Engineer: The target is the HIT domain-containing protein from Candidatus Vogelbacteria.

Target sequence: MHVNINHGRPGQYEKLLGQIKNDGVCPFCQKNLPKYHKPPILKENGGWLVTINQNPYSGSKYHFLIIHKRHIENIKQIKTSEWSDLKKIIDWTTKKFAIPGGSFLLRFGDTEYTGASVTHLHCHIISGIKRNTNKKTISARVGYKK

Starting minibinder sequence: MPAAERRLDELNEEQKEAALEAYAEWLADLISKSDIPYQYVEELARGFLSPEDARRVLERMRRLRA

Backbone model:
């Protein structure tokens, strides 16, 4: 199962995930990505590509996806050389968009533990605004608790 | 389904026009379905498009929202 509908955010994400589930494919594999993903591929480096998340977390100013070109699902499947390539694409992204601060998130492995909607390994770069008096934050699921 | 193009500089003129239209549609949809400020969308577009292409895409996006 490449997409877990129970892990998706409600609303617009629900429609996209339903379409992908009906098609029975991995939406992040390179042959399928153009079918479901409208934003451009911004950069490729080694085994990675970076694009814009068309379903950003609420409140984010920027939300990028860095997708591994191979269909891998666990962090241990990332080759040592691919970590250096990942650093380069992160550096490129943060410089290109002048991101003064943000969060890097990589959920890996069994999605019953992580809550990720897509099993194909991918990373997030998420950035909002400078802290203000409202102190409102961007939320992301990282796991399940009792 | 429209293909996500790898890079605009790899496209012929017809493919580029299709890509810019797809970006305008995506950005219009993004604004309609989220609380993202218009200025953030403008900054995003200028981050991956030339100044001329960004103006074209943002103008089309606004017309789609009208």
């Amino acid at each position: 199962m490449h997409v877990n509908i129970n892990h998706g955010r409600p609303g617009q994400y629900e429609k996209l995930l339903g379409q992908i589930k009906n098609d029975g494919v991995c939406p992040f594999c390179q042959k399928n990505l153009p079918k479901y993903h409208k934003p451009p591929i911004l950069k490729e480096n080694g085994g990675w590509l970076v694009t814009i998340n068309q379903n950003p977390y609420s409140g984010s100013k920027y939300h990028f996806l860095i997708i591994h070109k191979r269909h891998i699902e666990n962090i241990k499947q990332i080759k040592t050389s691919e970590w250096s390539d990942l650093k380069k694409i992160i550096d490129w992204t943060t410089k290109k968009f002048a991101i003064p601060g943000g969060s890097f998130l990589l959920r890996f492995g069994d999605t019953e533990y992580t809550g990720a909607s897509v099993t194909h390994l991918h990373c997030h770069i998420i950035s909002g605004i400078k802290r203000n008096t409202n102190k409102k934050t961007i939320s992301a699921r990282v796991g399940y608790k009792k | 389904m429209p293909a996500a193009e790898r890079r605009l500089d790899e496209l012929n003129e017809e493919q580029k026009e299709a890509a810019l239209e797809a970006y305008a549609e995506w950005l219009a949809d993004l604004i309609s379905k989220s609380d993202i400020p218009y200025q953030y969308v403008e900054e995003l577009a200028r981050g991956f498009l030339s100044p001329e292409d960004a103006r074209r895409v943002l103008e089309r996006m606004r017309r789609l929202r009208a």

Analyst: Every structure and outcome here comes from computation, with no affinity measured.

Engineer: How does A22R, in the binder's second helix, fare?

Analyst: It ranks better and becomes the parent sequence. Alanine makes no lasting contact, whereas arginine lies against target K38 and hydrogen-bonds to its backbone. The gain probably comes from a side chain long enough to reach that target loop, with a hydrogen-bond donor at its tip.

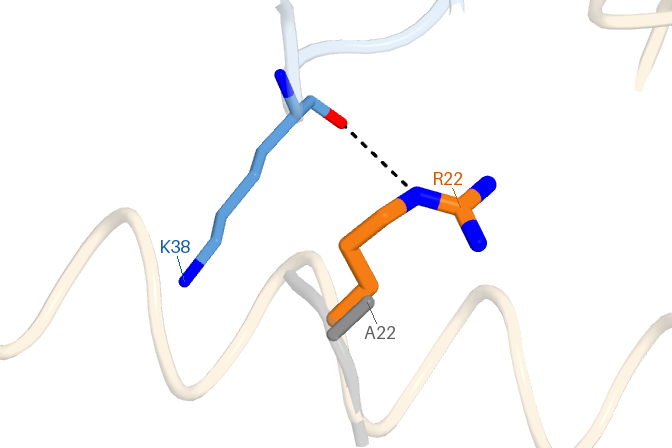
A22R beside target K38, with the old side chain gray, the new one orange and target residues blue. The close-ups each come from a single predicted structure, whose polar contacts are dashed; some don't hold up in repeat predictions, and the text doesn't count them.

Engineer: What about I36Y/G47K, in the loop after helix 2 and in helix 3?

Analyst: Predicted affinity is higher, and both substitutions carry forward. I36 has no stable partner, but tyrosine rests against target P56 and K61 and hydrogen-bonds to the K61 backbone. G47 only grazes target K96 and F97, while lysine leans on F97. Binder D35 also meets target S58, and binder E43 gains a hydrogen bond to target Y62, though binder E5 leaves target P34. Both larger side chains plausibly fill unused space, but their contributions can't be separated.

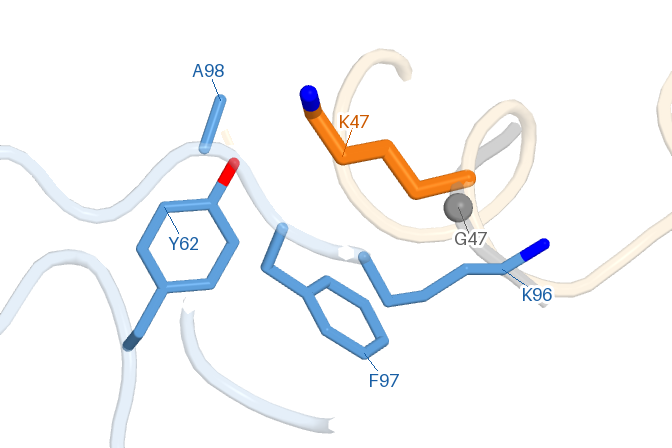
G47K with target Y62, K96, F97 and A98.

Engineer: And E43D/L44V, in helix 3?

Analyst: That mutant ranks far worse, so the parent sequence stays. Aspartate keeps the salt bridge to target K61 but loses the hydrogen bond to target Y62. Valine still touches Y62 but no longer reaches target I52. The binder shifts, and its helix 2 loses contacts with target K38 and P56. Both substitutions preserve the chemistry while shortening the side chain, which suggests that reach matters at one or both positions.

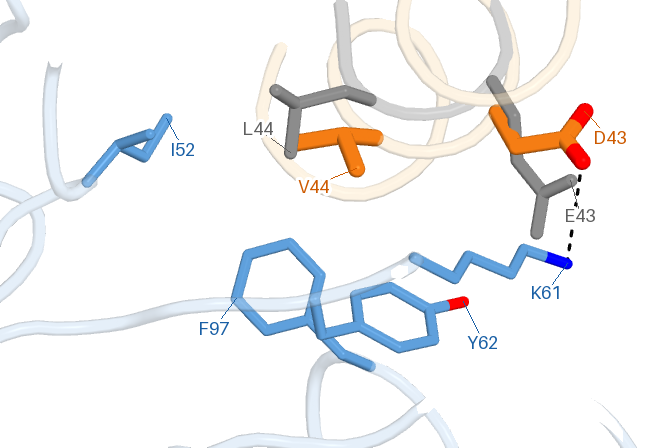
E43D/L44V with target I52, K61, Y62 and F97.

Engineer: What does K33I do, at the end of helix 2?

Analyst: The modelled interaction gets much weaker, and the substitution is dropped. Lysine lies against target Q12, whereas isoleucine meets target R9 and P56 with the binder repositioned. Binder D35 loses target S58, and binder Y36 loses target K61. The cost may lie in that displacement of the neighboring loop more than in the new side chain's own contacts.

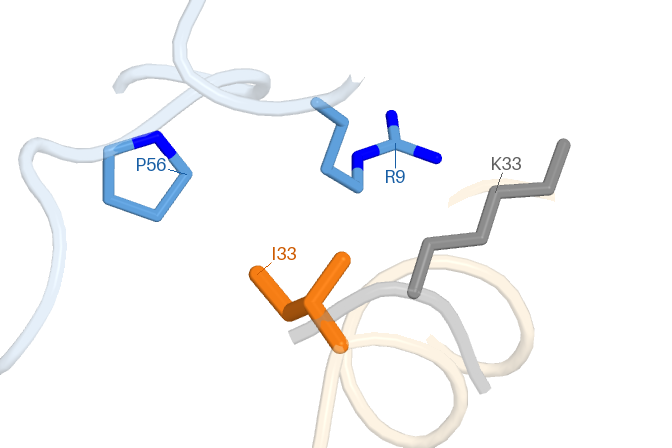
K33I with target R9 and P56, the old binder superimposed on the new pose.

Engineer: How about Q39A, early in helix 3?

Analyst: It is far inferior by the score and isn't kept. Neither side chain holds on to the target, so direct contacts don't explain this. Nearby, binder D35 lets go of target S58 and binder E43 loses its hydrogen bond to target Y62, while binder Y36 gains one to the target S60 backbone. Glutamine might help position this region, but that is a guess.

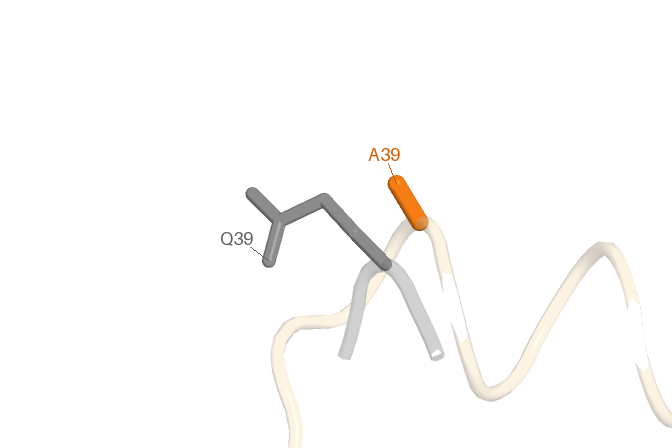
Q39A, with no target residue near enough to draw.

Engineer: What happens with P2T, at the N-terminus?

Analyst: It is a better predicted binder and the new parent sequence. Proline has no steady partner, while threonine nestles against target L42 and W92. Binder A3 and A4 now form backbone hydrogen bonds with target L42 and I41, respectively. Binder R22 adds one to the target P34 backbone, though binder F48 loses target I52. Removing proline's ring probably frees the terminus to line up along the edge of the target's strand.

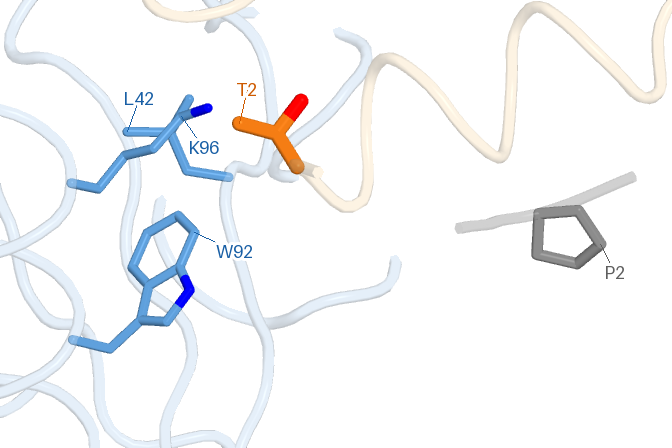
P2T with target L42, W92 and K96, the old binder superimposed on the new pose.

Engineer: And Y40P, in helix 3?

Analyst: Predicted affinity is lower, so tyrosine stays. Its ring lies against target K61, and proline offers no replacement contact. Binder K33 gains a hydrogen bond to the target Q54 backbone, apparently without compensating. An aromatic face suits the hydrocarbon stem of a lysine, and proline may also strain the helix.

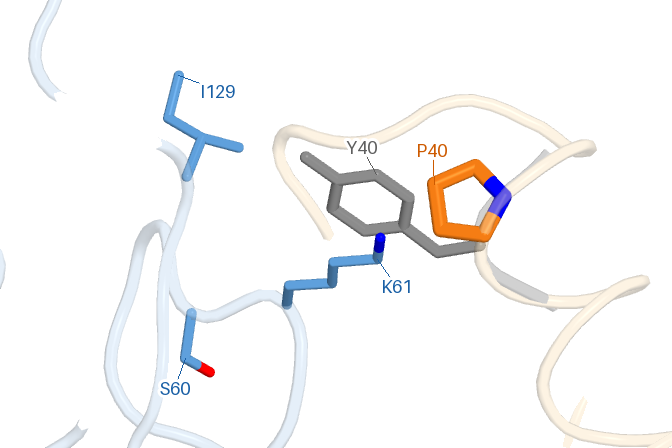
Y40P with target S60, K61 and I129.

Engineer: How does K33I fare now that the parent sequence contains T2?

Analyst: It ranks about the same, and lysine is retained. This time isoleucine simply takes over the contact with target Q12, and binder Y36 gains a hydrogen bond to target S60. Perhaps the attached N-terminus now helps hold the binder in place. The same substitution can have very different effects in different backgrounds.

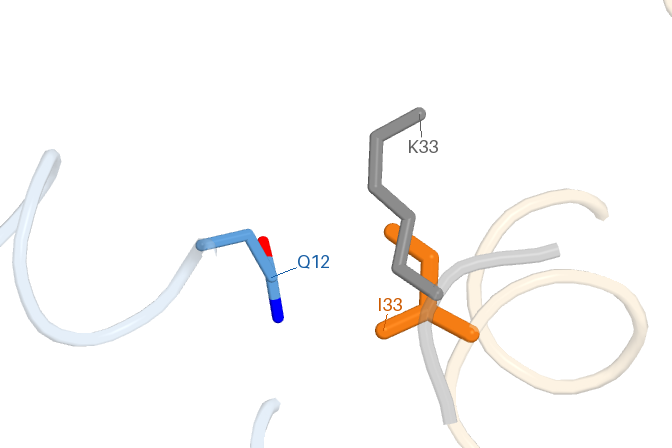
K33I beside target Q12.

Engineer: What about Y40E/L44Q, both in helix 3?

Analyst: It is a far poorer predicted binder and is set aside. The prediction can't place it reliably, so its contacts are unknown. In the parent sequence, Y40 covers target K61, and L44 sits against target I52 and Y62. Polar replacements probably suit those hydrocarbon surfaces poorly, even though glutamate could in principle pair with lysine. Neither substitution can be blamed alone.

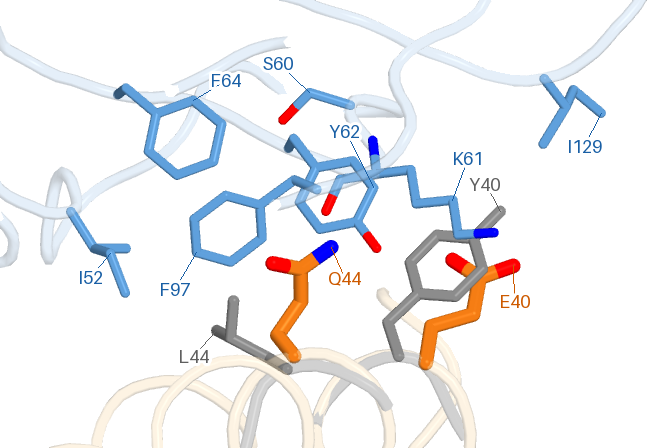
Y40E/L44Q superimposed on the parent's pose, with target residues including I52, K61 and Y62.

Engineer: What does A3K do, at the start of helix 1?

Analyst: Predicted affinity is essentially unchanged, so alanine stays. Lysine keeps the backbone hydrogen bond to target L42, touches target I41 and E44, and forms a salt bridge with E44. Binder F48 also regains target I52. The extra contacts bring no clear benefit, perhaps because an exposed charge pair has to compete with water.

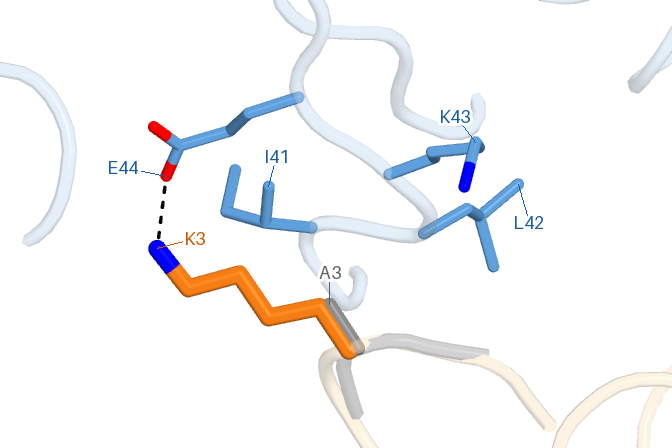
A3K with target I41, L42, K43 and E44.

Engineer: And S34H, in the loop after helix 2?

Analyst: It is level by the score and isn't adopted. Serine has no regular partner, while histidine hydrogen-bonds to the target Q54 backbone and rests against target N55 and P56. Binder A3 and R7 gain contacts too, but binder T2 loses target L42, and binder Y36 loses its hydrogen bond to the target K61 backbone. The gains and losses may cancel.

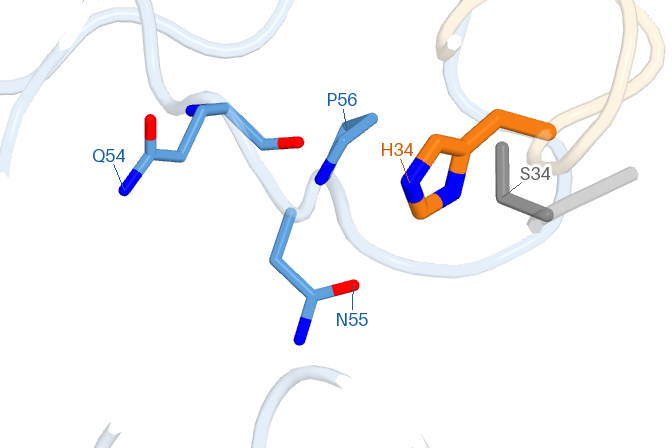
S34H with target Q54, N55 and P56.

Engineer: How about D35G, in the same loop?

Analyst: The modelled interaction is about as strong, and the parent sequence stands. Aspartate touches and hydrogen-bonds to target S58, which glycine doesn't. Meanwhile, binder Y36 swaps its hydrogen bond from the target K61 backbone to target S60, and binder Y40 bonds to the K61 backbone instead. The S58 contact looks dispensable here, possibly because these neighbors adjust.

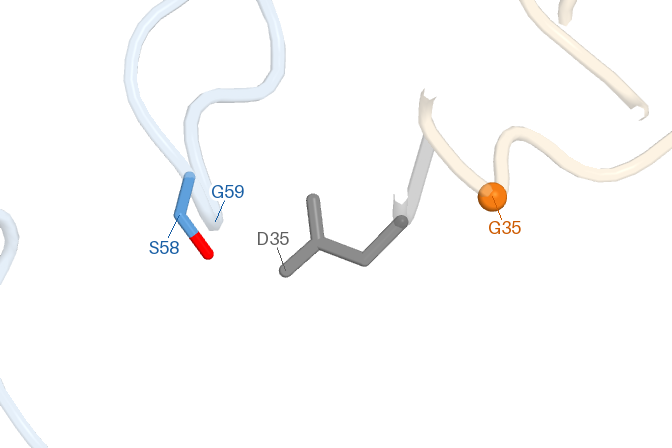
D35G with target S58 and G59.

Engineer: What happens with A3V/E25I, in helices 1 and 2?

Analyst: The mutant ranks about even, so neither substitution is kept. Valine preserves the backbone hydrogen bond to target L42 and adds contact with target I41, L42 and K43. Isoleucine trades glutamate's salt bridge with target K38 for a nonpolar contact with it. Binder A4 also meets target P40, and binder R7 pairs with target E44. The K38 salt bridge seems replaceable, although gains elsewhere could mask its loss.

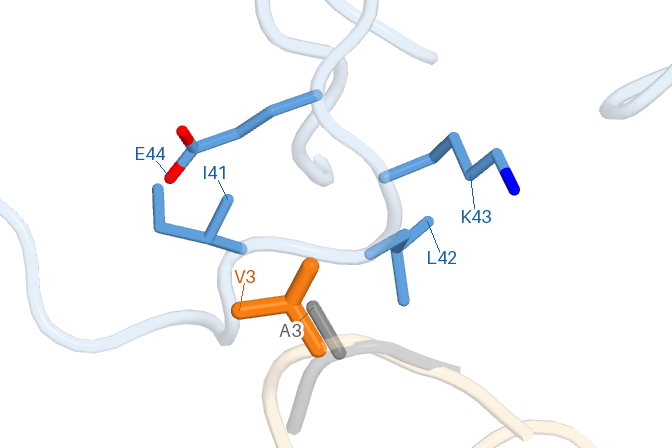
A3V with target I41, L42, K43 and E44.

Engineer: And E21R, in helix 2?

Analyst: Predicted affinity hardly moves, and glutamate stays. Neither side chain engages the target, which probably explains why reversing the charge matters so little.

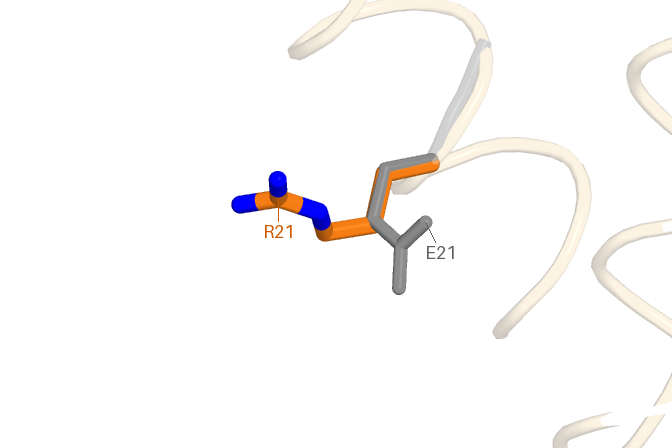
E21R, with no target residue close enough to show.

Engineer: What about R22Y, next to it?

Analyst: It ranks far worse and is discarded. In the parent sequence, arginine hydrogen-bonds to the backbone of target P34 and H37. Tyrosine still lies against target K38 but loses that bonding. Binder W26 also loses target Q54, while binder A4 gains target P40. Taken with the original alanine, this suggests that bulk isn't enough, and that the site favors arginine's flexible reach and ability to donate to backbone carbonyls.

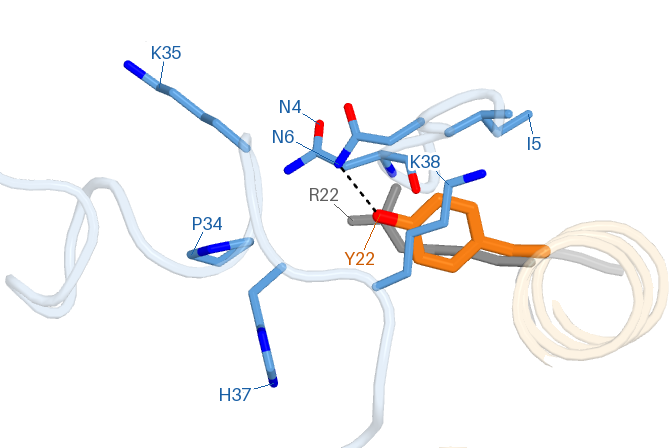
R22Y with target residues including P34, H37 and K38.

Engineer: How does E43Q fare, in helix 3?

Analyst: The modelled interaction gets weaker, so glutamate remains. Glutamine is similar in size but uncharged, and it loses both the salt bridge to target K61 and the hydrogen bond to target Y62. Binder K47 gains a hydrogen bond to the target K96 backbone. The charge therefore seems important, though the earlier mutant with aspartate shows that keeping the salt bridge is no guarantee.

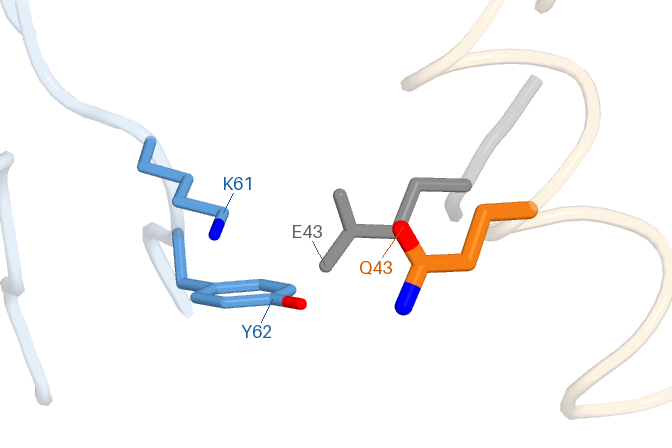
E43Q with target K61 and Y62.

Engineer: And E21R/S34H together?

Analyst: The pair is comparable by the score and isn't carried forward. Position 21 remains out of contact. Unlike serine, histidine hydrogen-bonds to target Q12 and the Q54 backbone, and touches target N55 and P56. However, binder R22 no longer rests on target K38, and binder Y36 trades its K61 backbone bond for one to target S60. Two individually neutral substitutions stay neutral when combined.

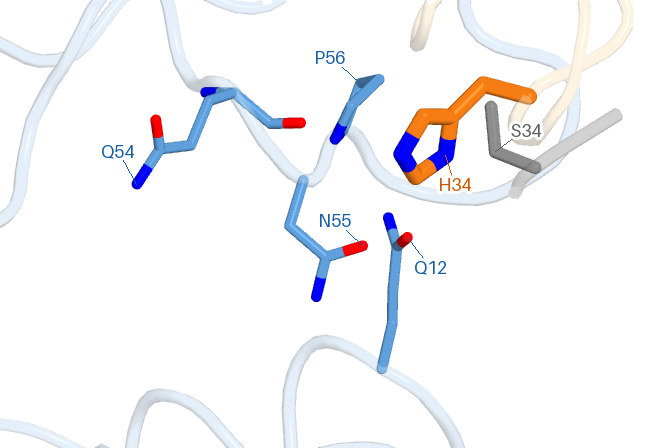
S34H with target Q12, Q54, N55 and P56.

Engineer: What does L30Q do, in helix 2?

Analyst: Predicted affinity is far lower, and leucine stays. No dependable binding arrangement emerges, so glutamine's contacts can't be described. Leucine sits against the nonpolar ring of target P56, and a polar amide is probably a poor substitute there.

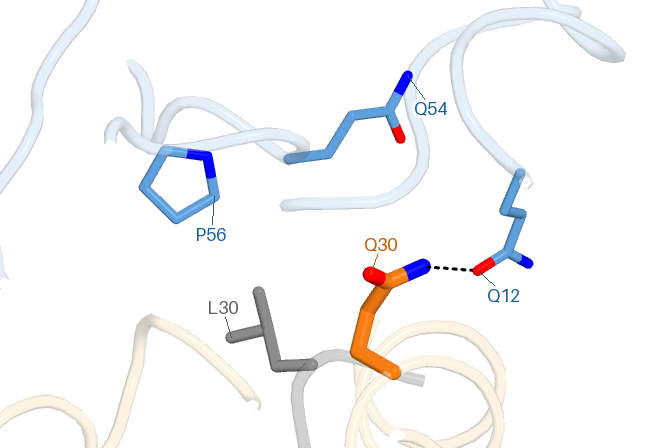
L30Q with target Q12, Q54 and P56.

Engineer: Which design comes out best overall?

Analyst: The one carrying P2T/A22R/I36Y/G47K. It ranks far better than the starting design, and its interface is predicted with confidence.

Its sequence is: MTAAERRLDELNEEQKEAALERYAEWLADLISKSDYPYQYVEELARKFLSPEDARRVLERMRRLRA

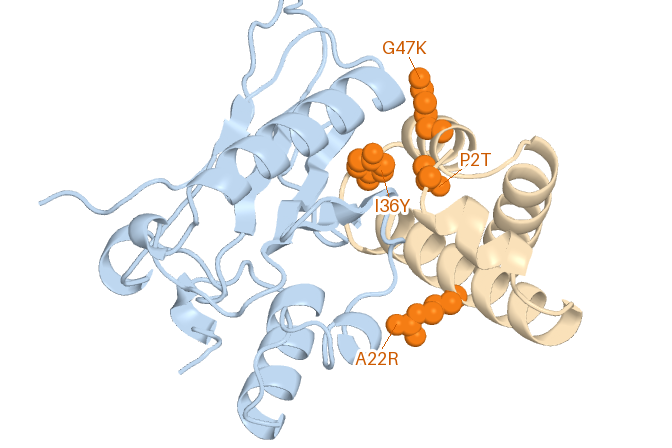
The final complex, with the target pale blue, the binder pale orange and side chains that differ from the start shown as orange spheres.

Engineer: So what does this target want from a binder?

Analyst: The predictions favor a nonpolar and aromatic center. Binder L30 covers target P56, L44 meets target I52 and Y62, and Y40 lies along target K61. Binder Y23, W26 and F48 gather around target P40, though their importance is inferred from contacts alone.

Around that center, the predictions favor arginine at binder position 22 to bond with the backbone of the target's P34–K38 stretch, and glutamate at 43 for target K61 and Y62. Threonine at 2 meets target L42 and W92 and seems to let the binder's backbone pair with target I41 and L42. Binder Y36 and K47, which reach target P56, K61 and F97, are favored as a pair.

Binder positions 3, 21, 25, 34 and 35 tolerate the substitutions tried, without clear gain, and position 33 depends on the background. The predictions argue against glutamine at 30 or 43, tyrosine at 22, proline at 2 or 40, shortening 43 and 44 together, and replacing Y40 and L44 together with polar residues. They also favor keeping Q39, even though it has no lasting contact with the target.